Engineer: The target is ribosomal RNA small subunit methyltransferase F from Candidatus Methanofastidiosa.

Target sequence: MRLLEGKKLDIIKKTIEAYGGVFELSENNLLAIVDDDVFLVNKLIYEKILDEKIKENLVSIGTQIGKFQKGNFLLGLECSLIMASSSTKSKLNEKGASLFLYGRDVFVKNMVNPPKKGYTIVSNIRNEVIGIGKFDGKMLNNVIDRGSYLRTLE

Starting minibinder: SIIYFSRLSIKEMAKASIKIVEKYGFNSKNEELKSLGEKIWNLAQKGNPDFRLEIIRLMTAFIVALIKEQ

In silico complex, binder last:
Amino acid sequence: MRLLEGKKLDIIKKTIEAYGGVFELSENNLLAIVDDDVFLVNKLIYEKILDEKIKENLVSIGTQIGKFQKGNFLLGLECSLIMASSSTKSKLNEKGASLFLYGRDVFVKNMVNPPKKGYTIVSNIRNEVIGIGKFDGKMLNNVIDRGSYLRTLE
Amino acid sequence: SIIYFSRLSIKEMAKASIKIVEKYGFNSKNEELKSLGEKIWNLAQKGNPDFRLEIIRLMTAFIVALIKEQ
């Protein structure tokens, strides 16, 4: 795990802002990277990782905000809930939300207010975040969905 | 080993959270640790994926408080 700086930080900032979110890094937090995965981590926890005083799953107790893939930053689901909470969401009707939560791509006809092409935060009709998609003009492709959490319970 | 806590299944996150708060929270003289530990334990017991982010936030606060006590 290492501190994230420079060009990669600028890419993250621009991505969050493109979703209509607010990129704010409080004085108590930093961004860290492990391979291509990016985490928002409390500074005090980051400094104590190497001390190993609390060894259970605390080494990685941060929120994954996304990952780099092929030079792009892909926003993670947890980031969409905390950093992009003010962003405009791509709302699905009940049929579309059900399909999306089963891991399916969704036709534009099931979108209440289709976005511009690109990545978008996806909600049901109650404005509850259900995942992240990539809209191509006809289809909302499923990138990450909350249904995957339920599928790992078993 | 490095384990990404926020990437654990809800079952794994609940197990890890309960283990930590039982060890460091329930018998603490520090009221913040005790209070946070009870909140985390109650949410983790429910097994509801909708509480994942709240559990992560509370665990972050718990670990910060635990570090400051040292």
């Amino acid at each position: 795990m290492r501190l994230l700086e420079g060009k990669k930080l600028d890419i993250i900032k621009k991505t969050i802002e493109a979703y209509g979110g607010v990129f704010e890094l409080s004085e108590n937090n930093l961004l860290a990277i492990v391979d291509d995965d990016v985490f928002l981590v409390n500074k005090l926890i980051y400094e104590k990782i190497l001390d190993e005083k609390i060894k259970e799953n605390l080494v990685s107790i941060g929120t994954q905000i996304g990952k780099f893939q092929k030079g792009n930053f892909l926003l993670g689901l947890e980031c969409s809930l905390i950093m992009a909470s003010s962003s405009t969401k791509s709302k699905l009707n009940e049929k579309g939300a059900s399909l999306f939560l089963y891991g399916r791509d969704v036709f534009v006809k099931n979108m209440v207010n289709p976005p511009k092409k690109g990545y978008t935060i996806v909600s049901n009709i109650r404005n509850e975040v259900i995942g992240i998609g990539k809209f191509d003009g006809k289809m909302l492709n499923n990138v990450i969905d909350r249904g995957s959490y339920l599928r790992t319970l078993e | 080993s490095i384990i990404y806590f926020s990437r654990l299944s809800i079952k794994e996150m609940a197990k890890a959270s309960i283990k930590i708060v039982e060890k460091y929270g329930f018998n603490s003289k520090n009221e913040e640790l005790k209070s946070l530990g009870e909140k985390i334990w109650n949410l983790a017991q429910k097994g509801n994926p909708d509480f994942r982010l709240e559990i992560i936030r509370l665990m972050t606060a718990f670990i910060v408080a635990l570090i400051k006590e040292q």

Analyst: Everything said here about structures and binding comes from computational prediction, not measurement.

Engineer: The starting binder, our baseline, has no reliable pose to read contacts from. If it takes Ser1 to Gln in the N-terminal loop, Ala14 to Leu in helix 1 and Ile63 to Gln in helix 3, is predicted binding stronger or weaker?

Analyst: Weaker, so the baseline stays. This candidate also lacks a reliable pose, leaving no contacts to explain why.

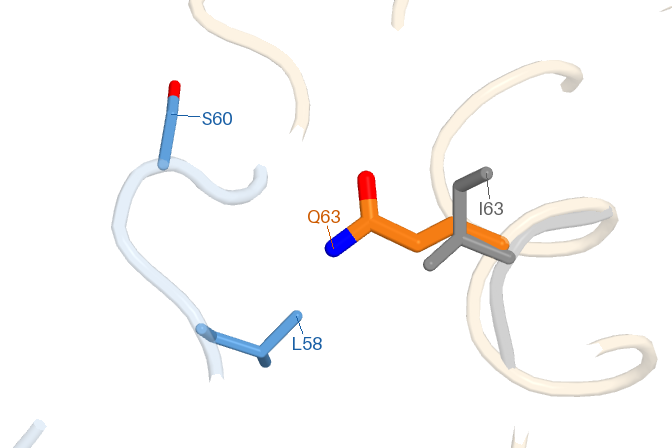
Binder Ile63 to Gln with target Leu58 and Ser60, the old binder overlaid on the new pose (old side chain gray, new orange, target residues blue). Throughout, dashed lines are the polar contacts of just the one model drawn; a bond that most other predictions lack is treated as absent in the text.

Engineer: Do Ser1 to Met and, in helix 3, Leu66 to Tyr affect binding? Neither original residue has a defined partner.

Analyst: They don't appear to: predicted binding is comparable. The binder's placement remains uncertain, and neither substitution is kept.

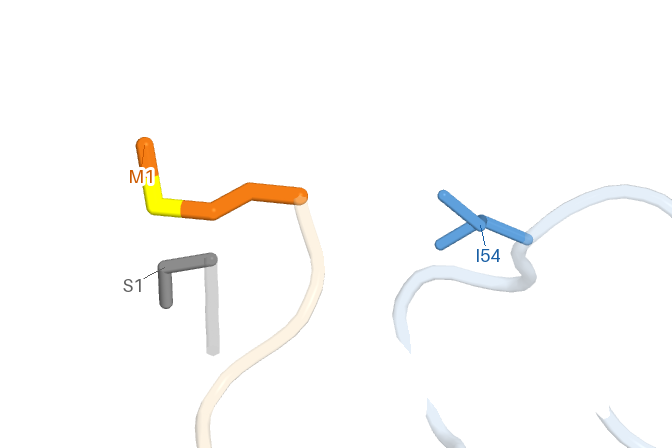
Binder Ser1 to Met with target Ile54.

Engineer: Take Phe5 to Val in the loop and Pro49 to Ala in helix 3, again without established contacts. True or false: candidate and baseline bind about equally?

Analyst: True, as modelled. Val5 rests against target Ser60 and Ala49 against target Tyr149, but these contacts bring no clear advantage, so the baseline stands.

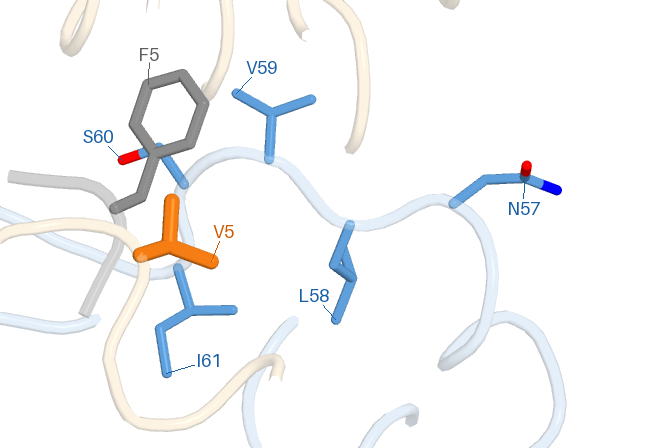
Binder Phe5 to Val with target Asn57, Leu58, Val59, Ser60 and Ile61.

Engineer: How would you classify Arg57 to Gln with Ile63 to Gln? Both sit in helix 3, with no defined partners in the baseline.

Analyst: Strongly affinity-enhancing in the prediction, and this becomes the baseline. Gln63 lies against target Ile45 and Val59 and hydrogen-bonds to the target's Ser60 backbone, which an isoleucine side chain cannot do. Gln57 has no lasting contact. The new bond may anchor the pose, but Gln63 also appears in the weaker first candidate, so it cannot take sole credit.

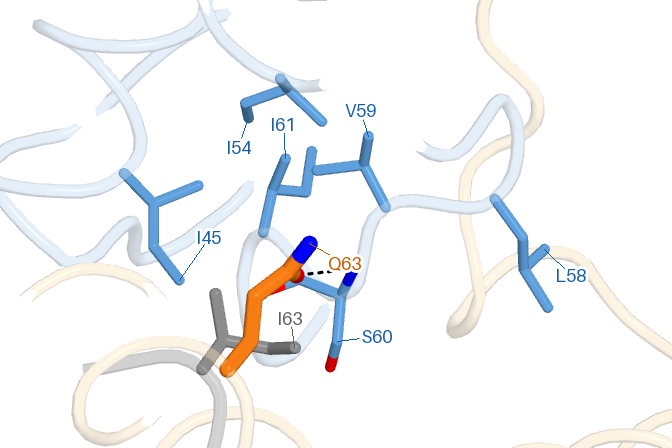
Binder Ile63 to Gln with target Ile45, Ile54 and Leu58 through Ile61.

Engineer: Would Ser1 to Gln, Ser9 to Pro and Gln63 to Leu strengthen or weaken binding? In the loop, Ser1 grazes target Asn57 and Ser9 has no regular partner, while Gln63 makes that backbone bond.

Analyst: Weaken it, by prediction, so none is kept. The pose changes: Gln1 brushes target Gly62 and Thr63, Pro9 stays unengaged, and Leu63 meets target Ile45. Leucine's inability to replace the hydrogen bond may contribute.

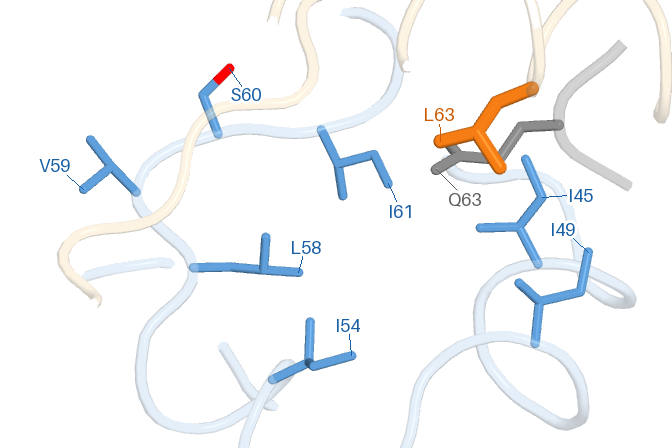
Binder Gln63 to Leu with target Ile45, Ile49, Ile54 and Leu58 through Ile61.

Engineer: Tell me whether Ser6 to Val and Lys23 to Tyr affect binding. Loop residue Ser6 hydrogen-bonds to the target's Gly62 backbone; Lys23, in helix 1, has no consistent contact.

Analyst: They seem to: predicted binding weakens sharply, and both are dropped. No dependable pose remains. Valine lacks serine's hydroxyl and is bulkier, a plausible cause, though Tyr23 may share responsibility.

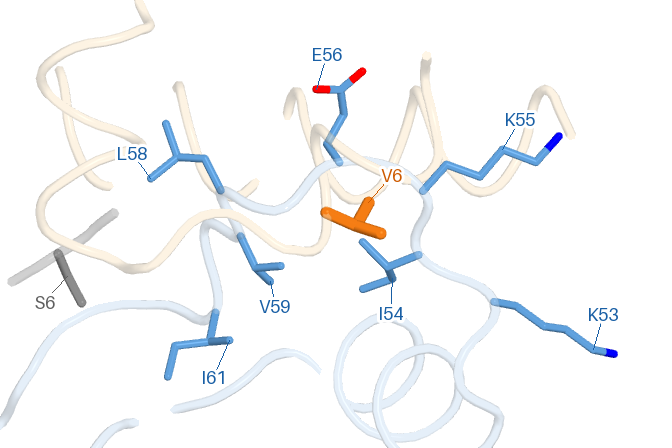
Binder Ser6 to Val, overlaid on the earlier pose, with target Lys53 through Glu56, Leu58, Val59 and Ile61.

Engineer: Consider Gln45 to Glu, Asp50 to Glu and Gln63 to Ile. Gln45 in helix 2 is unengaged, Asp50 in helix 3 forms a salt bridge with target Arg146, and Gln63 bonds to the target backbone. True or false: binding stays about equal?

Analyst: False; it is predicted to be worse, and the baseline holds. Glu45 finds no partner, and Glu50 only grazes target Arg146. Ile63 contacts target Ile45, Leu58 and Ile61 without the hydrogen bond. Hydrophobic packing apparently fails to replace the polar links.

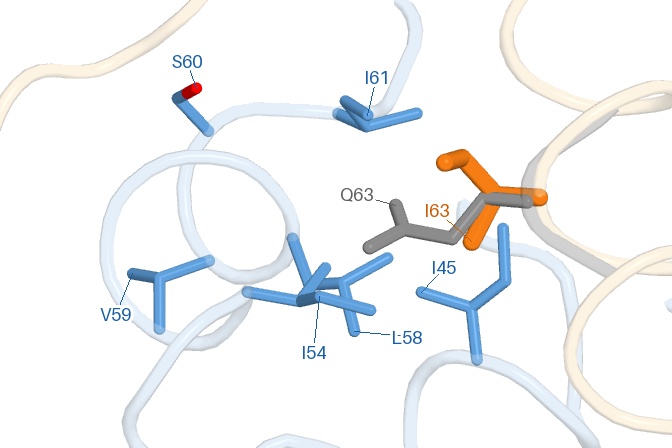
Binder Gln63 to Ile with target Ile45, Ile54 and Leu58 through Ile61.

Engineer: Classify just Asp50 to Glu and Gln63 to Ile, starting from the same salt bridge and backbone bond.

Analyst: Affinity-reducing, as computed, so the decline doesn't require Glu45. Glu50 skims target Arg146, Tyr149 and Leu150, while Ile63 meets target Ile45, Ile54, Leu58 and Ile61. Binder Arg7 also loses its bridge to target Asp35. Glutamate's extra length may misplace the charge, but its effect can't be separated from Ile63's. Neither is kept.

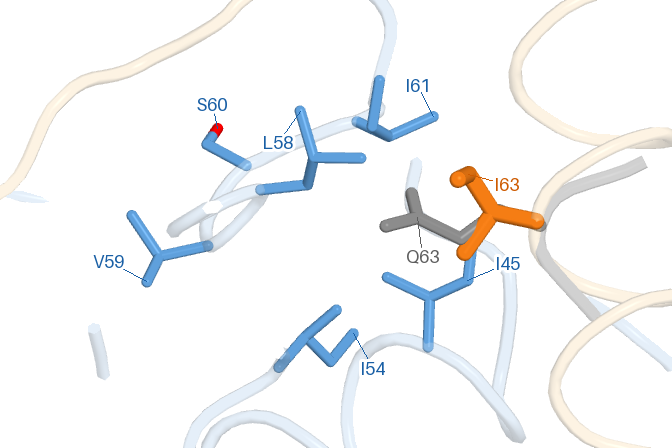
Binder Gln63 to Ile with target Ile45, Ile54 and Leu58 through Ile61.

Engineer: With Ile20 to Tyr, Ile56 to Gln and Ile67 to Phe, is binding stronger or weaker? Ile20 in helix 1 brushes target Leu58. In helix 3, Ile56 contacts target Thr63, and Ile67 contacts target Leu44, Ile45 and Lys48.

Analyst: Stronger in the prediction, and all three enter the baseline. Tyr20 lies against target Glu56 and Leu58, Gln56 hydrogen-bonds to target Thr63, and Phe67 covers target Ile45, Lys48 and Ile54. Binder Ser6 also gains contact with target Phe39. The larger rings probably fill space while the amide suits threonine's hydroxyl, though individual contributions are unresolved.

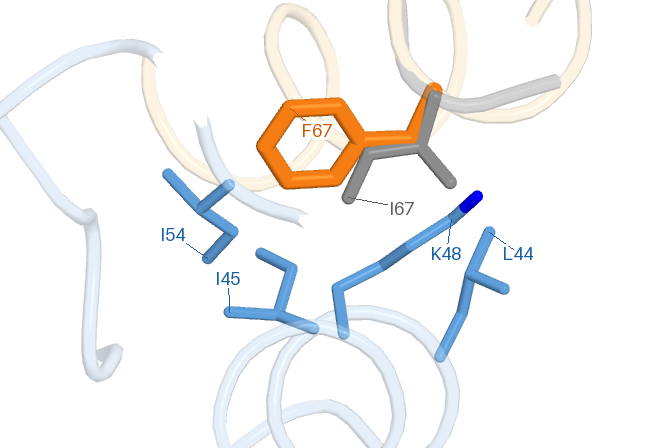
Binder Ile67 to Phe with target Leu44, Ile45, Lys48 and Ile54.

Engineer: Do Ser6 to Thr, Arg7 to Phe and Arg52 to Tyr affect binding? Ser6 and Arg7 both touch target Phe39, with Ser6 bonding to target Gly62 and Arg7 bridging target Asp35 and Asp37. Arg52, in helix 3, pairs with target Glu78 and leans on target Tyr149.

Analyst: They seem to: modelled binding falls steeply, so the baseline stays. The candidate has no trustworthy placement. Aromatic rings cannot replace the arginines' salt bridges, a likely cost, and Thr6 may also interfere.

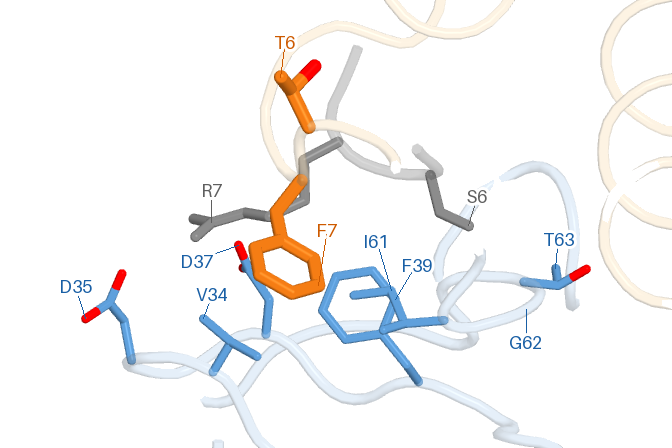
Binder Arg7 to Phe and Ser6 to Thr, overlaid on the earlier pose, with target Val34, Asp35, Asp37, Phe39 and Ile61 through Thr63.

Engineer: Take Ala16 to Ile and Glu38 to Lys. Ala16 in helix 1 grazes target Leu58; Glu38 in helix 2 has no stable contact. True or false: this binds like the baseline?

Analyst: False; predicted binding is far worse, and both are discarded. Ile16 reaches target Val59 and Lys38 stays unengaged, but the pose shifts. Binder Ile2 loses target Val59, and binder Ile3 loses its backbone bond to target Asn57 and its packing against target Leu58. Added bulk at position 16 may displace the N-terminal loop.

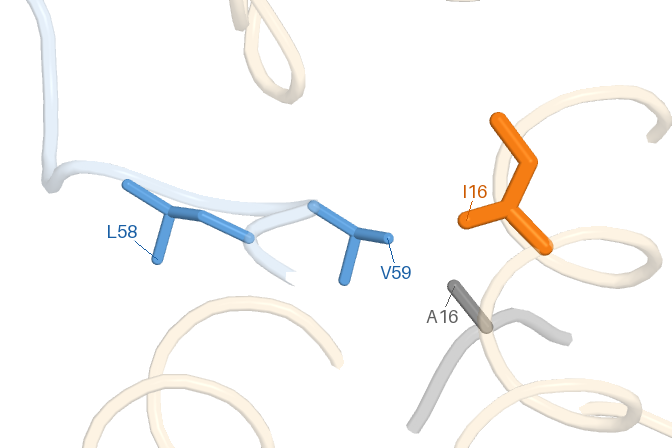
Binder Ala16 to Ile with target Leu58 and Val59.

Engineer: Classify Ile3 to Glu with Gln70 to Asn. Ile3 pairs backbone to backbone with target Asn57 and Val59 and rests against target Asn57 and Leu58. The terminal Gln70 brushes target Lys48.

Analyst: Predicted to reduce affinity, so neither carries forward. Glu3 only skims target Asn57 through Ser60, and Asn70 has no steady partner. Binder Thr60 gains target Ile45, but binder Ser6, Leu53 and Gln63 lose links to target Phe39, Thr63 and Leu58, respectively. A charge beside the target's Leu58 may loosen the backbone pairing.

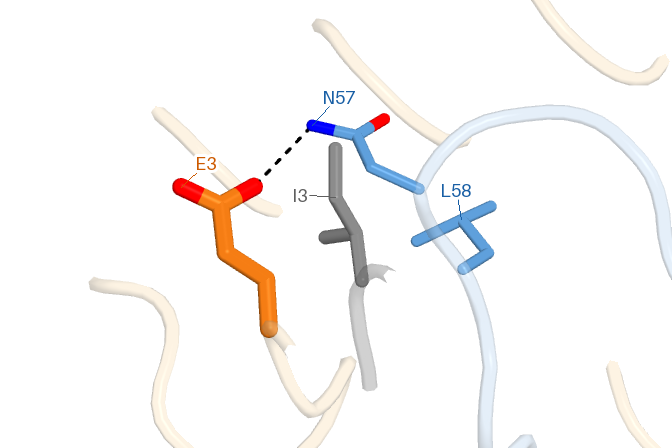
Binder Ile3 to Glu with target Asn57 and Leu58.

Engineer: Would Ile10 to Phe and Glu12 to Lys, both in helix 1, give a stronger or weaker binder? Ile10 contacts target Leu153, while Glu12 has no regular partner.

Analyst: Stronger, as modelled, and this is the new baseline. Phe10 makes a backbone hydrogen bond to target Glu154, and Lys12 remains unengaged. That bond needs no aromatic ring, so the contacts don't clearly explain the gain.

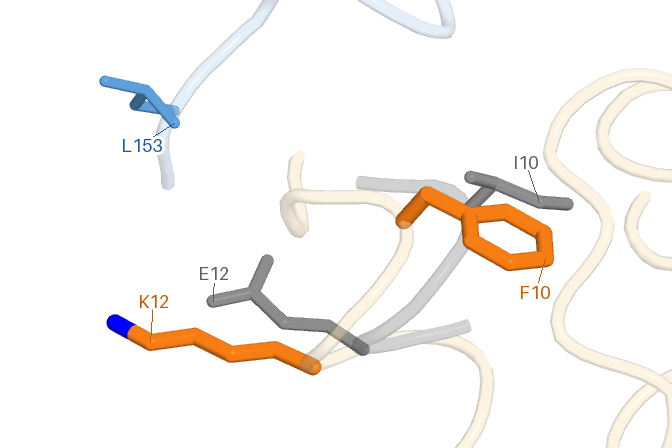
Binder Ile10 to Phe and Glu12 to Lys with target Leu153.

Engineer: Tell me whether Ile3 to Tyr and Arg52 to Met matter. Ile3 has its backbone pairing and touches target Leu58; Arg52 bridges to target Glu78.

Analyst: They seem to: computed binding is much weaker, and the baseline stands. No reliable pose emerges. Methionine cannot supply the charge, and tyrosine may fit the paired loop poorly.

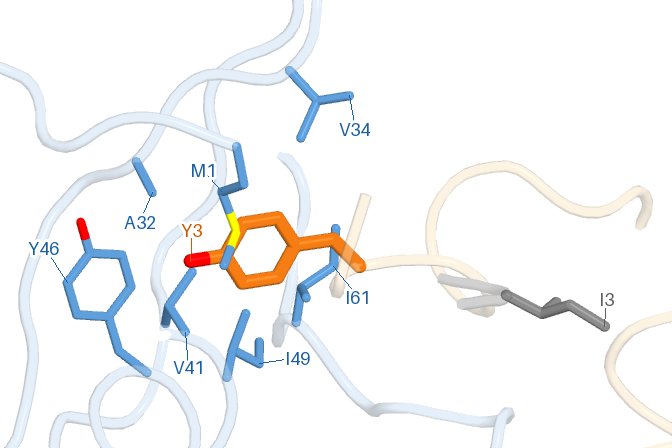
Binder Ile3 to Tyr, overlaid on the earlier pose, with target Met1, Ala32, Val34, Val41, Tyr46, Ile49 and Ile61.

Engineer: Combine Ile3 to Tyr and Arg52 to Met with Ser9 to Glu, where serine now touches target Glu154. True or false: this matches the baseline?

Analyst: False; it is expected to bind far worse and is set aside. In a shifted pose, Tyr3 grazes target Leu74, Leu75 and Ile144, Met52 skims target Glu78 and Tyr149, and Glu9 has no lasting contact. Binder Ile2 and Phe5 lose their hold on target Val59, and Phe5 also leaves target Leu58. Both the loop pairing and the salt bridge are gone, which probably accounts for the drop.

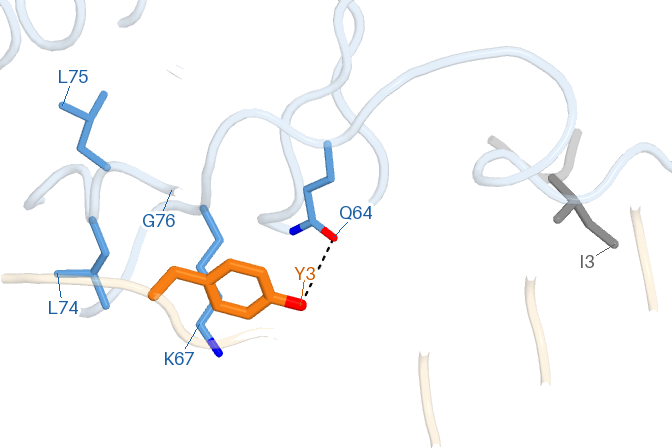
Binder Ile3 to Tyr, the old binder overlaid on the new pose, with target Gln64, Lys67, Leu74, Leu75 and Gly76.

Engineer: Classify Ile2 to Leu with Gln63 to Gly. Both originals contact target Val59, and Gln63 also touches target Ser60 and bonds to the backbones of target Leu58 and Ser60.

Analyst: Strongly affinity-reducing in the prediction, so neither is adopted. The binder's placement becomes uncertain. Glycine removes the bonding amide and tends to destabilize helices, a likely explanation, although Leu2's different shape may contribute.

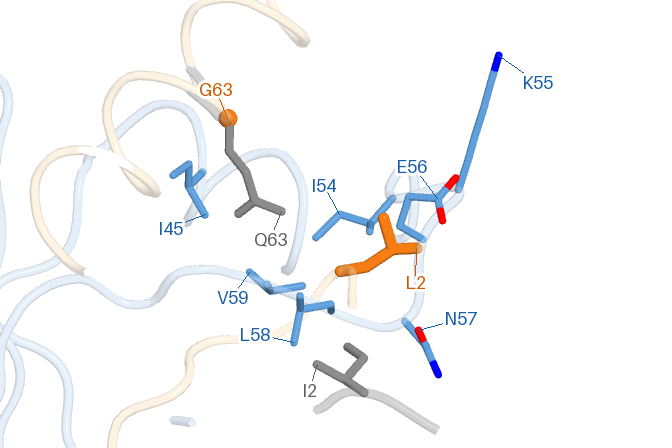
Binder Ile2 to Leu and Gln63 to Gly, overlaid on the earlier pose, with target Ile45 and Ile54 through Val59.

Engineer: With Ser1 to Gln and Arg52 to Met, is binding stronger or weaker? Ser1 brushes target Asn57, and Arg52 pairs with target Glu78.

Analyst: Much weaker, by prediction, and the baseline is unchanged. There is no dependable pose even with Ile3 intact. Every candidate replacing Arg52 fares far worse, which points to its salt bridge, though it is never changed alone.

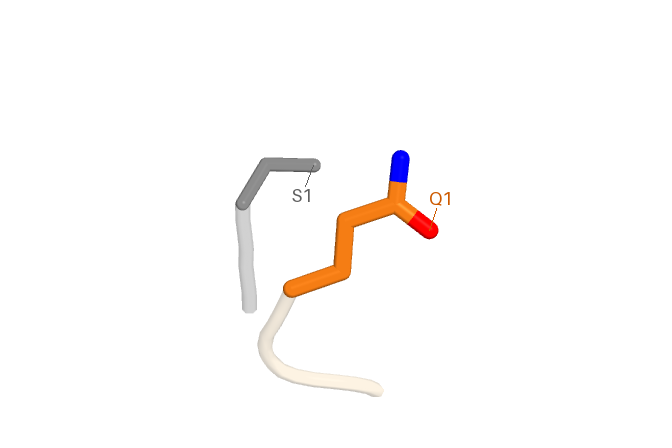
Binder Ser1 to Gln, with no target residue near enough to draw.

Engineer: Which design comes out best overall?

Analyst: The current baseline, carrying Ile10 to Phe, Glu12 to Lys, Ile20 to Tyr, Ile56 to Gln, Arg57 to Gln, Ile63 to Gln and Ile67 to Phe. It is predicted to bind far better than the start, with a confidently modelled interface.

Its sequence: SIIYFSRLSFKKMAKASIKYVEKYGFNSKNEELKSLGEKIWNLAQKGNPDFRLEIQQLMTAFQVALFKEQ

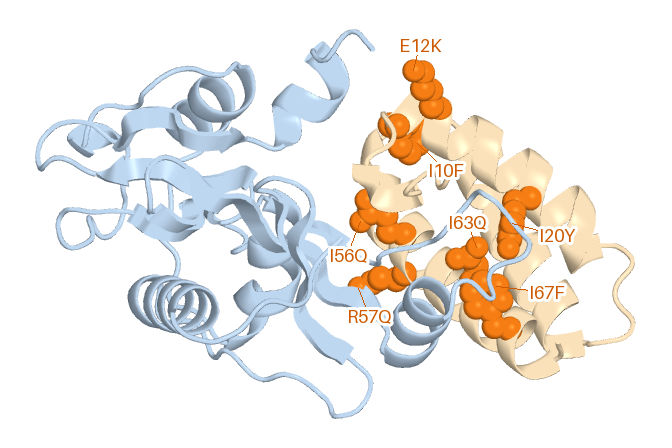
The final complex, target pale blue and binder pale orange, with side chains that differ from the start as orange spheres.

Engineer: What does this target want from a binder?

Analyst: The predictions favor gripping the target's Asn57 to Thr63 stretch through hydrogen bonds and packing. In the binder's loop, hydrophobic Ile2, Ile3 and Phe5 lie along it, the latter two pairing backbones, while small, polar Ser6 bonds to target Gly62. Helix 3 offers polar Gln56, Thr60 and Gln63 to the same stretch.

They also favor matched charges: binder Arg7 with target Asp35 and Asp37, binder Asp50 with target Arg146, and binder Arg52 with target Glu78. Further packing comes from aromatic Tyr20 against target Glu56 and Leu58, Phe67 against target Ile45, Lys48 and Ile54, and Leu53 near target Leu81 and Ile82.

They disfavor removing those arginines, lengthening Asp50, enlarging Ala16, branching Ser6, putting glutamate or tyrosine at position 3, or giving up the amide at 63. Because every candidate combines substitutions, each of these single-position lessons remains an inference.